# Mutating a minibinder against a protein-tyrosine-phosphatase

The target is a protein-tyrosine-phosphatase from Hyphomicrobiales.

Target sequence: MTEPKIVAFVCLHGSAKSLIAAEYFSRLAQARGLELSGTTSGPEPDAEVPSNVIEGLLGRGIDARHRVPERVSAPALARAGHIVSFGCDLDGFVGANRAIERWDDCPAVSDDFDIAWTFITGRVGQLFDRLTAEV

Starting binder: RIRRRTRRRIRIRLARIIRKGMMRNVRIITIISKMLKRIKKRQKKKGKKNKKDEKIIKILKRLKRIARQKIKILDELLEYLR

Predicted complex (target, then binder):
Amino acid sequence: MTEPKIVAFVCLHGSAKSLIAAEYFSRLAQARGLELSGTTSGPEPDAEVPSNVIEGLLGRGIDARHRVPERVSAPALARAGHIVSFGCDLDGFVGANRAIERWDDCPAVSDDFDIAWTFITGRVGQLFDRLTAEV
Amino acid sequence: RIRRRTRRRIRIRLARIIRKGMMRNVRIITIISKMLKRIKKRQKKKGKKNKKDEKIIKILKRLKRIARQKIKILDELLEYLR
């Protein structure tokens, strides 16, 4: 099992689901001293991170107030060792044979931040365990 | 040294099981939330509330609170194992 340096998390707006995932993934990597990081982007990025996401992350010890949602790019995805999609269409940004892990069943962050957090951090934790291959 | 690696492997496996339990309760909450939205949408369309719907709402809200508490307890256990 390969340990990629970058895991790209992508959702439609690049400002909620993918941001939470990337911040938590990076926190896990940092805690272990690993050269792994999560990135956030979206094909239709918001102008700014929604306040409920900023507040929810801050309550979990993550400061996202300086983050600006980024547009997905094909070069950035090509450099990623692993790609996770929260249900957005990535046609035109990845090759036809590129494997994408899909978490289409993620609850909406706007509906319930705590439940979305639990879902996302659970999936990220499982992914992190797989990518680091520590059993 | 060998015992330390084996204990870490056991903790990782236990954490995986706990996370699956947490995810199960997340799915339960998601289903309940959709049911609550459907009932409230029906009440708006008819312009009134009825006793059966209000009783179902109370039960669903109670089940949602229980699932949230299970998530909280499982999360506490997960943090203890780290």

All structures here are computed rather than measured, so every effect on binding is a prediction.

## I12R/M23L

Is the I12R/M23L mutant predicted to be less sticky toward the target? No, far stickier. Binder Leu23 keeps methionine's contacts with target Phe119 and Arg123 and adds Gly122, while Arg12 loses isoleucine's faint touch on target Asp129. Branched leucine may fit snugly where glycine leaves room, though neither mutation is tested alone. This becomes the working design.

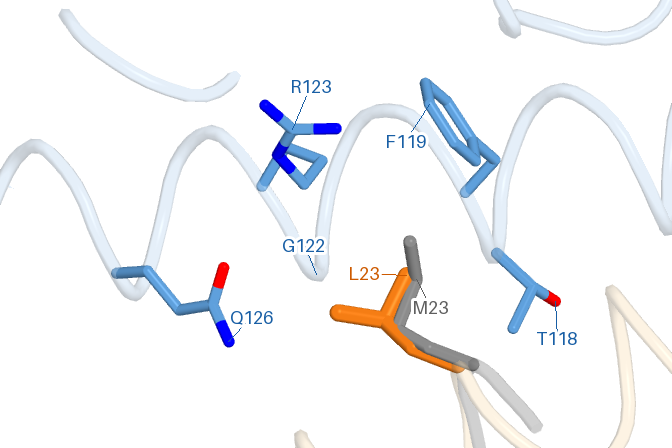
M23L near target Phe119, Gly122 and Arg123, with the old side chain gray, the new one orange and target residues blue. Each close-up shows one of several predicted models, with close polar atoms joined by dashes; the text follows the consensus of the predictions, so the two can differ.

## R11K/A15R/K20N

True or false: R11K/A15R/K20N strengthens predicted binding. True, binding improves. Binder Arg15 forms a salt bridge with target Asp129, which alanine could not, and Asn20 hydrogen-bonds to target Gln126, which lysine only grazed. Position 11 stays off the interface. The new polar pairs plausibly explain the gain, and all three mutations join the working design.

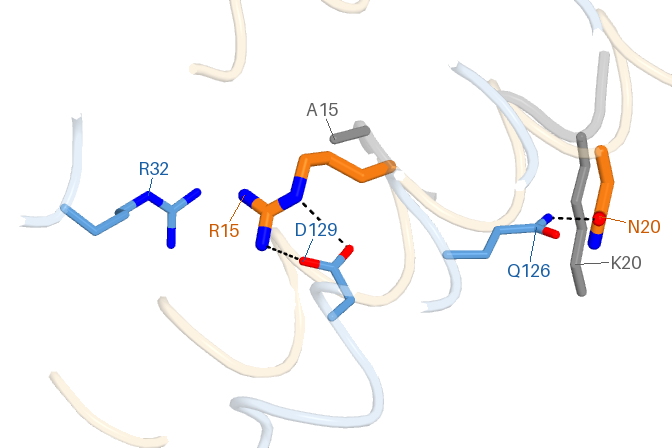
K20N and A15R near target Arg32, Gln126 and Asp129.

## V26F/K37A

Does V26F/K37A represent an improvement in predicted binding? No, a large regression, with no reliable placement of the binder. In the working design, Val26 nestles against target Ile115, Thr118 and Phe119, whereas Lys37 only brushes target Asp111. A phenyl ring may be too bulky for valine's site. Both mutations are dropped.

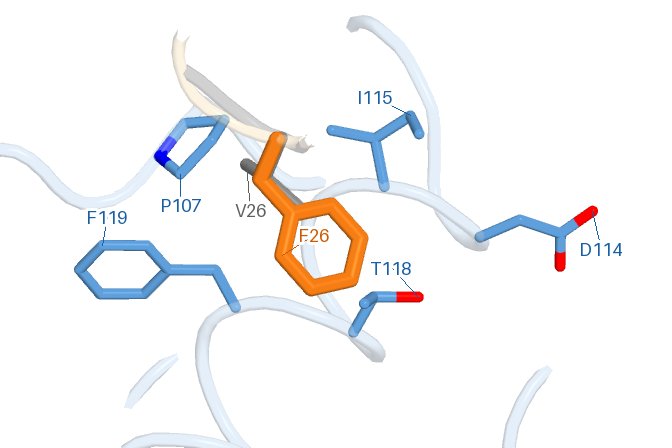
V26F laid onto the working design's pose, near target Ile115, Thr118 and Phe119.

## L23F/V26T

How does L23F/V26T affect computed affinity? Affinity decreases sharply, and the binding geometry becomes uncertain. Binder Leu23 and Val26 both lean on target Phe119. Enlarging one and giving the other a hydroxyl may spoil that shared hydrophobic contact. The working design stands.

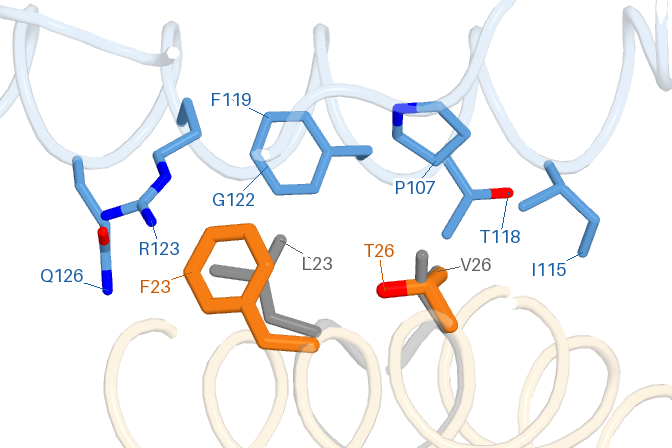
L23F and V26T near target Ile115, Thr118, Phe119 and Gly122.

## R19K/I71L

Is R19K/I71L likely to harm binding? Yes, severely, and the model yields no dependable complex. In the working design, Arg19 hydrogen-bonds to the backbone of target Thr121 and lies along Gly122, Gly125 and Gln126, while Ile71, on the binder's second helix, rests on target Thr118. Either change of shape could disturb the packing, and neither is kept.

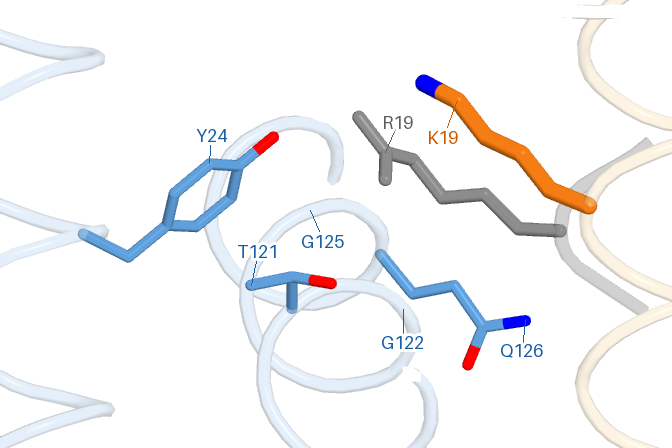
R19K near target Thr121, Gly122, Gly125 and Gln126.

## R12H/V26L

With R12H/V26L, is the binder expected to become less sticky? Yes, much less. Binder His12 retains the contact Arg12 now has with target Asp129 but loses Ala133. Leu26 touches the same residues as valine, yet the binder shifts: Arg15 loses its salt bridge and Leu23 leaves target Phe119, while salt bridges form elsewhere. The longer leucine may push the helix out of place. The mutant is set aside.

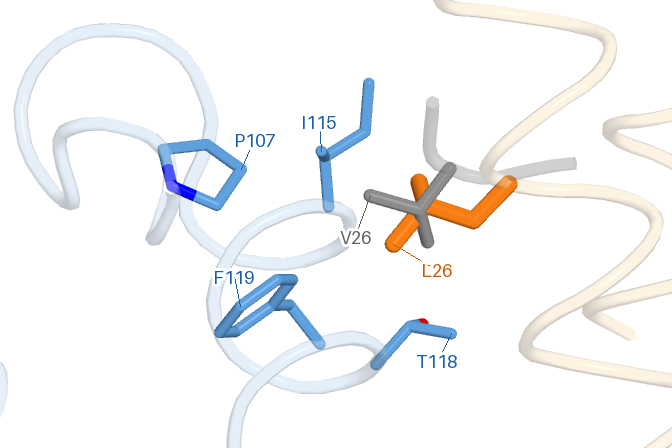
V26L near target Ile115, Thr118 and Phe119.

## R15A/L23F

True or false: R15A/L23F strengthens modeled binding. False; binding gets weaker. Binder Ala15 gives up the salt bridge to target Asp129, and Arg19 takes it over while losing its bond to target Thr121. Phe23 adds target Arg123 and Gln126 to leucine's contacts, so touching more residues need not mean a better fit. The working design is unchanged.

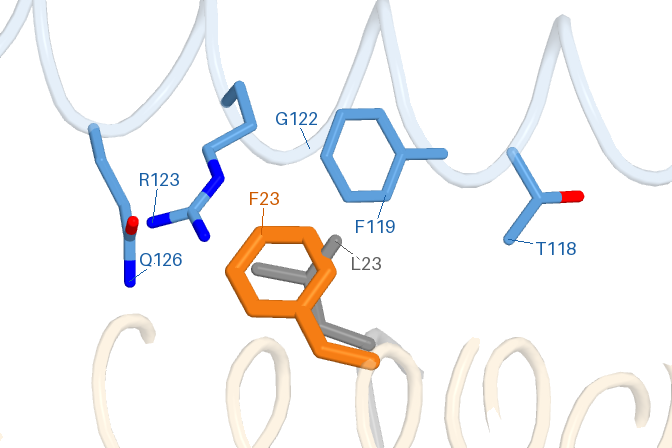
L23F near target Phe119, Gly122, Arg123 and Gln126.

## V26E/I29K

Does V26E/I29K improve predicted binding? No, it is a major regression, leaving the binder's position unresolved. Binder Val26 and Ile29 both cover target Ile115. Charged replacements probably pay heavily for shedding water against this greasy surface. Both are discarded.

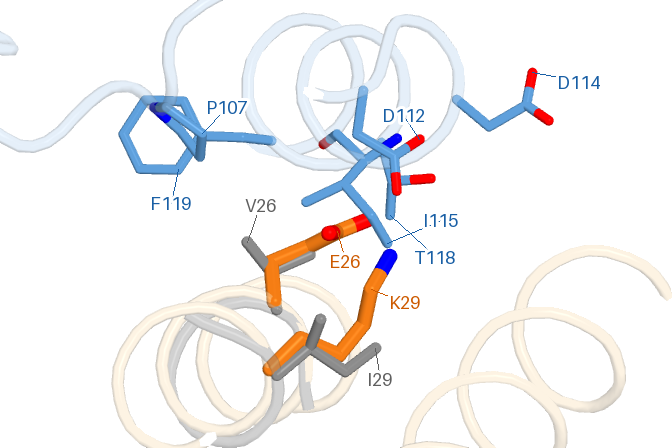
V26E and I29K laid onto the working design's pose, near target Ile115, Thr118 and Phe119.

## R16H/L23Q/V26T

What does R16H/L23Q/V26T do to predicted affinity? Affinity decreases. The binder moves, with Gln23 leaving target Phe119 and Gly122 to skim Thr118, and Thr26 also losing Phe119. His16 lacks arginine's light touch on target Gln126, and Asn20's hydrogen bond to that residue disappears. Polar side chains seem to hold the aromatic ring poorly. The working design remains.

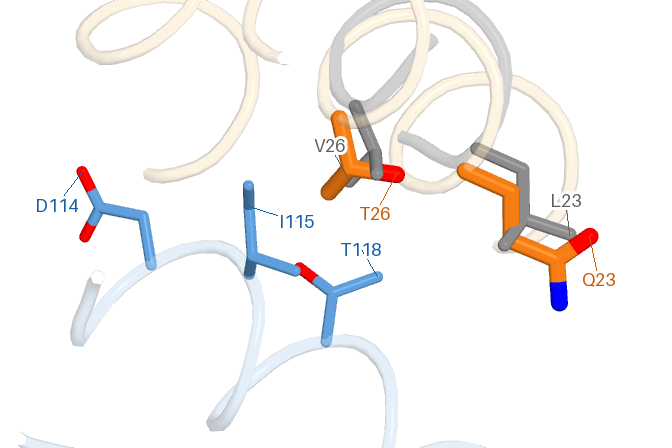
V26T and L23Q near target Asp114, Ile115 and Thr118, with the old binder laid onto the new pose.

## L14I/V26A

Is L14I/V26A likely to be harmful to binding? Yes, a large loss is predicted. Binder position 14 has no lasting target contact either way, but Ala26 reaches only target Thr118, abandoning Ile115 and Phe119. A lone methyl group probably underfills the site. Neither mutation is retained.

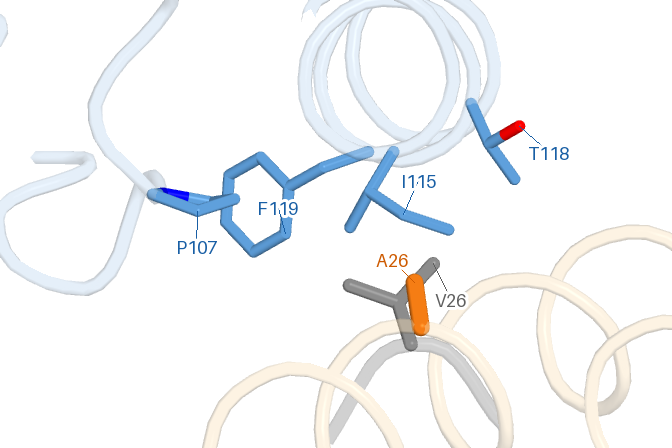
V26A near target Ile115, Thr118 and Phe119.

## R19L/D75E

Does R19L/D75E make the modeled binder less sticky? No, it becomes stickier. Binder Leu19 gives up arginine's hydrogen bond to target Thr121 but still lies on Gly122, Gly125 and Gln126, where the glycines offer a flat surface for a nonpolar side chain. On the second helix, Glu75 hydrogen-bonds to target Thr118, which the shorter aspartate did not reach. Either could drive the gain, and both enter the working design.

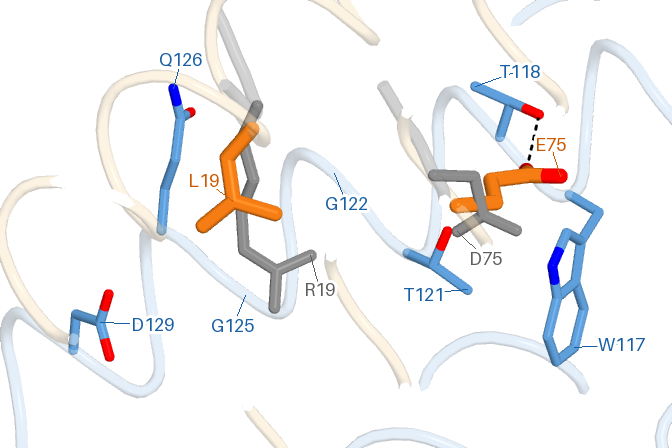
R19L and D75E near target Thr118, Gly122, Gly125 and Gln126.

## R68Y/E75K

True or false: R68Y/E75K strengthens computed binding. False; binding gets far weaker. Binder Tyr68 still touches target Ile115, but arginine's salt bridge to target Asp112 becomes a hydrogen bond. Lys75 keeps a bond to target Thr118 while bringing positive charge near target Arg60. Lost attraction and added repulsion probably combine. The mutant is rejected.

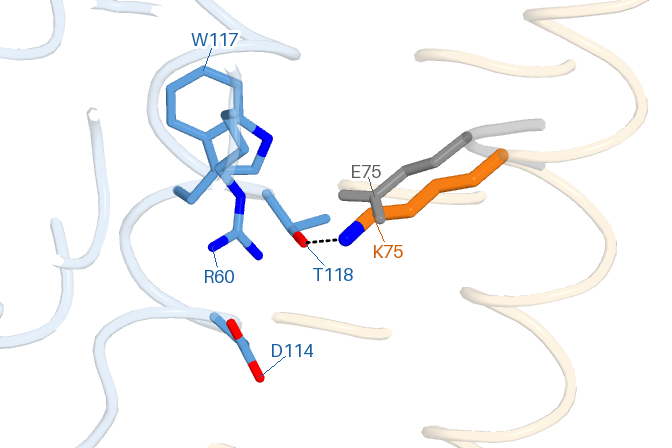
E75K near target Arg60 and Thr118.

## I29V/K55R/R82Q

Does I29V/K55R/R82Q represent a predicted improvement in binding? Yes, an improvement. The binder's terminal Gln82 hydrogen-bonds to target Tyr24, whereas arginine in the working design merely brushes target Ala31. Binder Glu79 also gains a salt bridge with target Arg27. Val29 stays on target Ile115, and position 55 remains out of contact. A better-anchored tail may explain the result, and all three mutations carry forward.

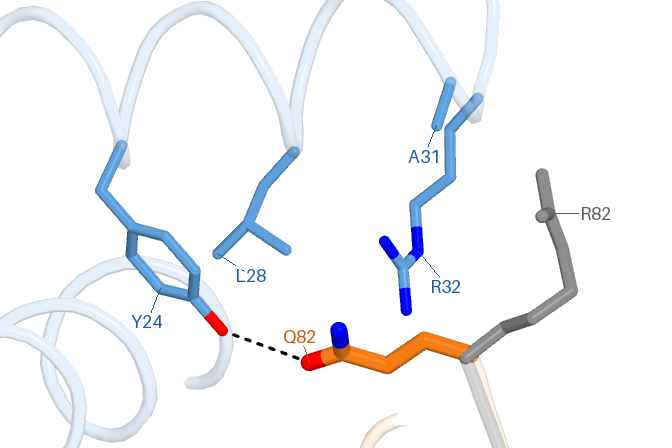
R82Q near target Tyr24, Leu28, Ala31 and Arg32.

## L23E/V26P

Evaluate the effect of L23E/V26P on expected affinity. Affinity decreases. Binder Glu23 gains a salt bridge to target Arg123 and a hydrogen bond to Gln126, but loses Gly122 and approaches the similarly charged Asp105. Pro26 keeps valine's contacts and adds target Ile115, though proline may strain the helix. The tail's links to target Tyr24 and Arg27 also vanish. The working design stays.

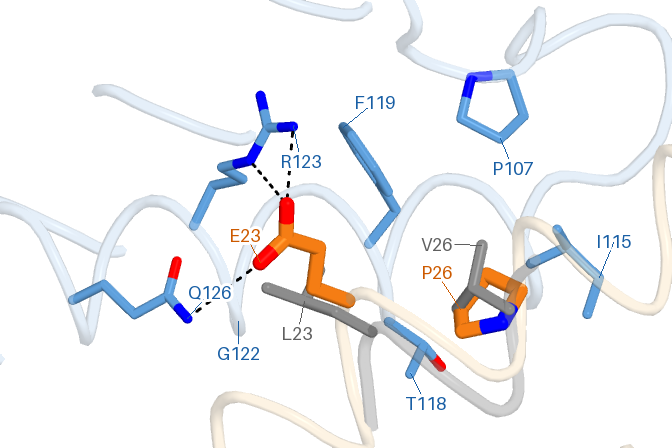
L23E and V26P near target Phe119, Gly122, Arg123 and Gln126.

## L23F/E75N

Is L23F/E75N likely to hurt binding? Yes, greatly, according to the model. Binder Phe23 adds target Gln126 to leucine's contacts, and Asn75 keeps the hydrogen bond to target Thr118 without glutamate's packing there. The binder slides, breaking Arg15's salt bridge and pulling Leu19 off target Gly125. The ring may be too large, as every Phe23 mutant fares worse. Both mutations are left behind.

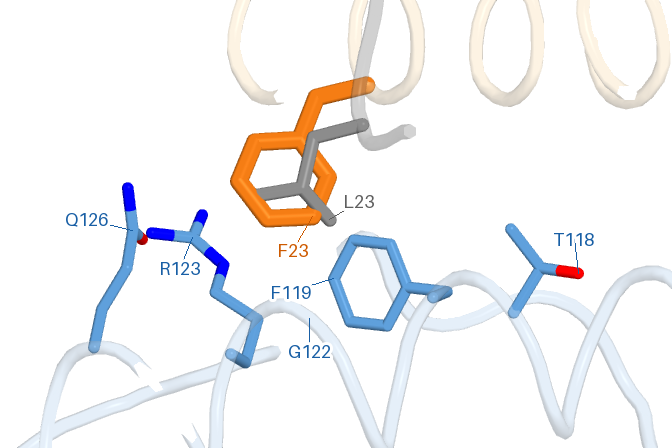
L23F near target Thr118, Phe119, Gly122, Arg123 and Gln126.

## I2L/S33N/R68K

With I2L/S33N/R68K, is the binder predicted to be less sticky? No, about equally sticky. Binder positions 2 and 33 have no stable target contact before or after. Lys68 reproduces arginine's salt bridge to target Asp112 and its contact with Ile115, suggesting that either long, positive side chain serves. The working design is kept.

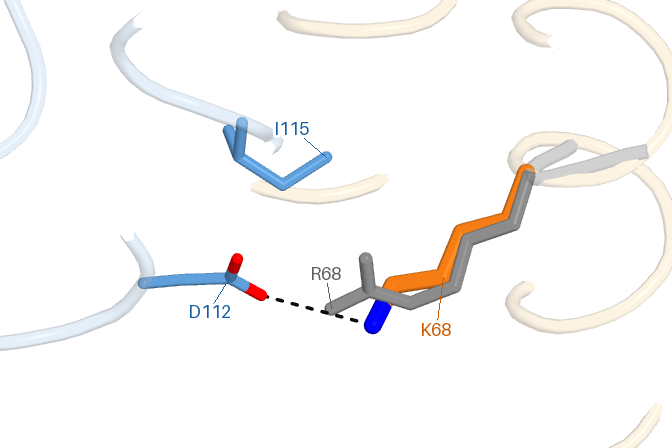
R68K near target Asp112 and Ile115.

## The resulting design

The best design overall carries I12R/M23L, R11K/A15R/K20N, R19L/D75E and I29V/K55R/R82Q. It is predicted to bind far better than the starting binder, with a confidently modeled interface.

Final sequence: RIRRRTRRRIKRRLRRIILNGMLRNVRIVTIISKMLKRIKKRQKKKGKKNKKDERIIKILKRLKRIARQKIKILEELLEYLQ

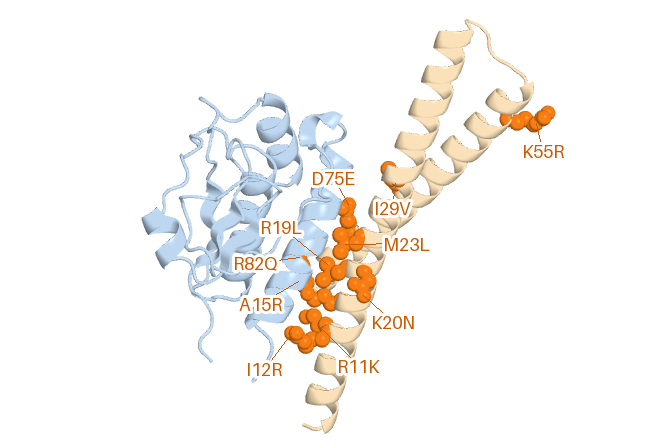
The final complex, with the target pale blue, the binder pale orange and side chains that differ from the start as orange spheres.

## What this target wants

The predictions favor a nonpolar stripe on the binder's first helix: Leu19 over target Gly122 and Gly125, Met22 on Thr118, Leu23 on Phe119 and Gly122, Val26 on Thr118 and Phe119, and valine or isoleucine at 29 on Ile115. Binder Ile71 adds packing on Thr118 from the second helix.

Around this core they favor matched polar partners: binder Arg15 with target Asp129, Asn20 with Gln126, arginine or lysine at 68 with Asp112, Glu75 with Thr118, Glu79 with Arg27, and Gln82 with Tyr24.

They disfavor replacing binder Val26, whether with something larger, smaller or more polar, or with proline. Aromatic or polar side chains at binder position 23, lysine at 19, 29 or 75, and loss of the positive charge at 15 or 68 also accompany weaker predicted binding. Because mutations always come in groups, each preference is an inference, best supported at positions 23 and 26.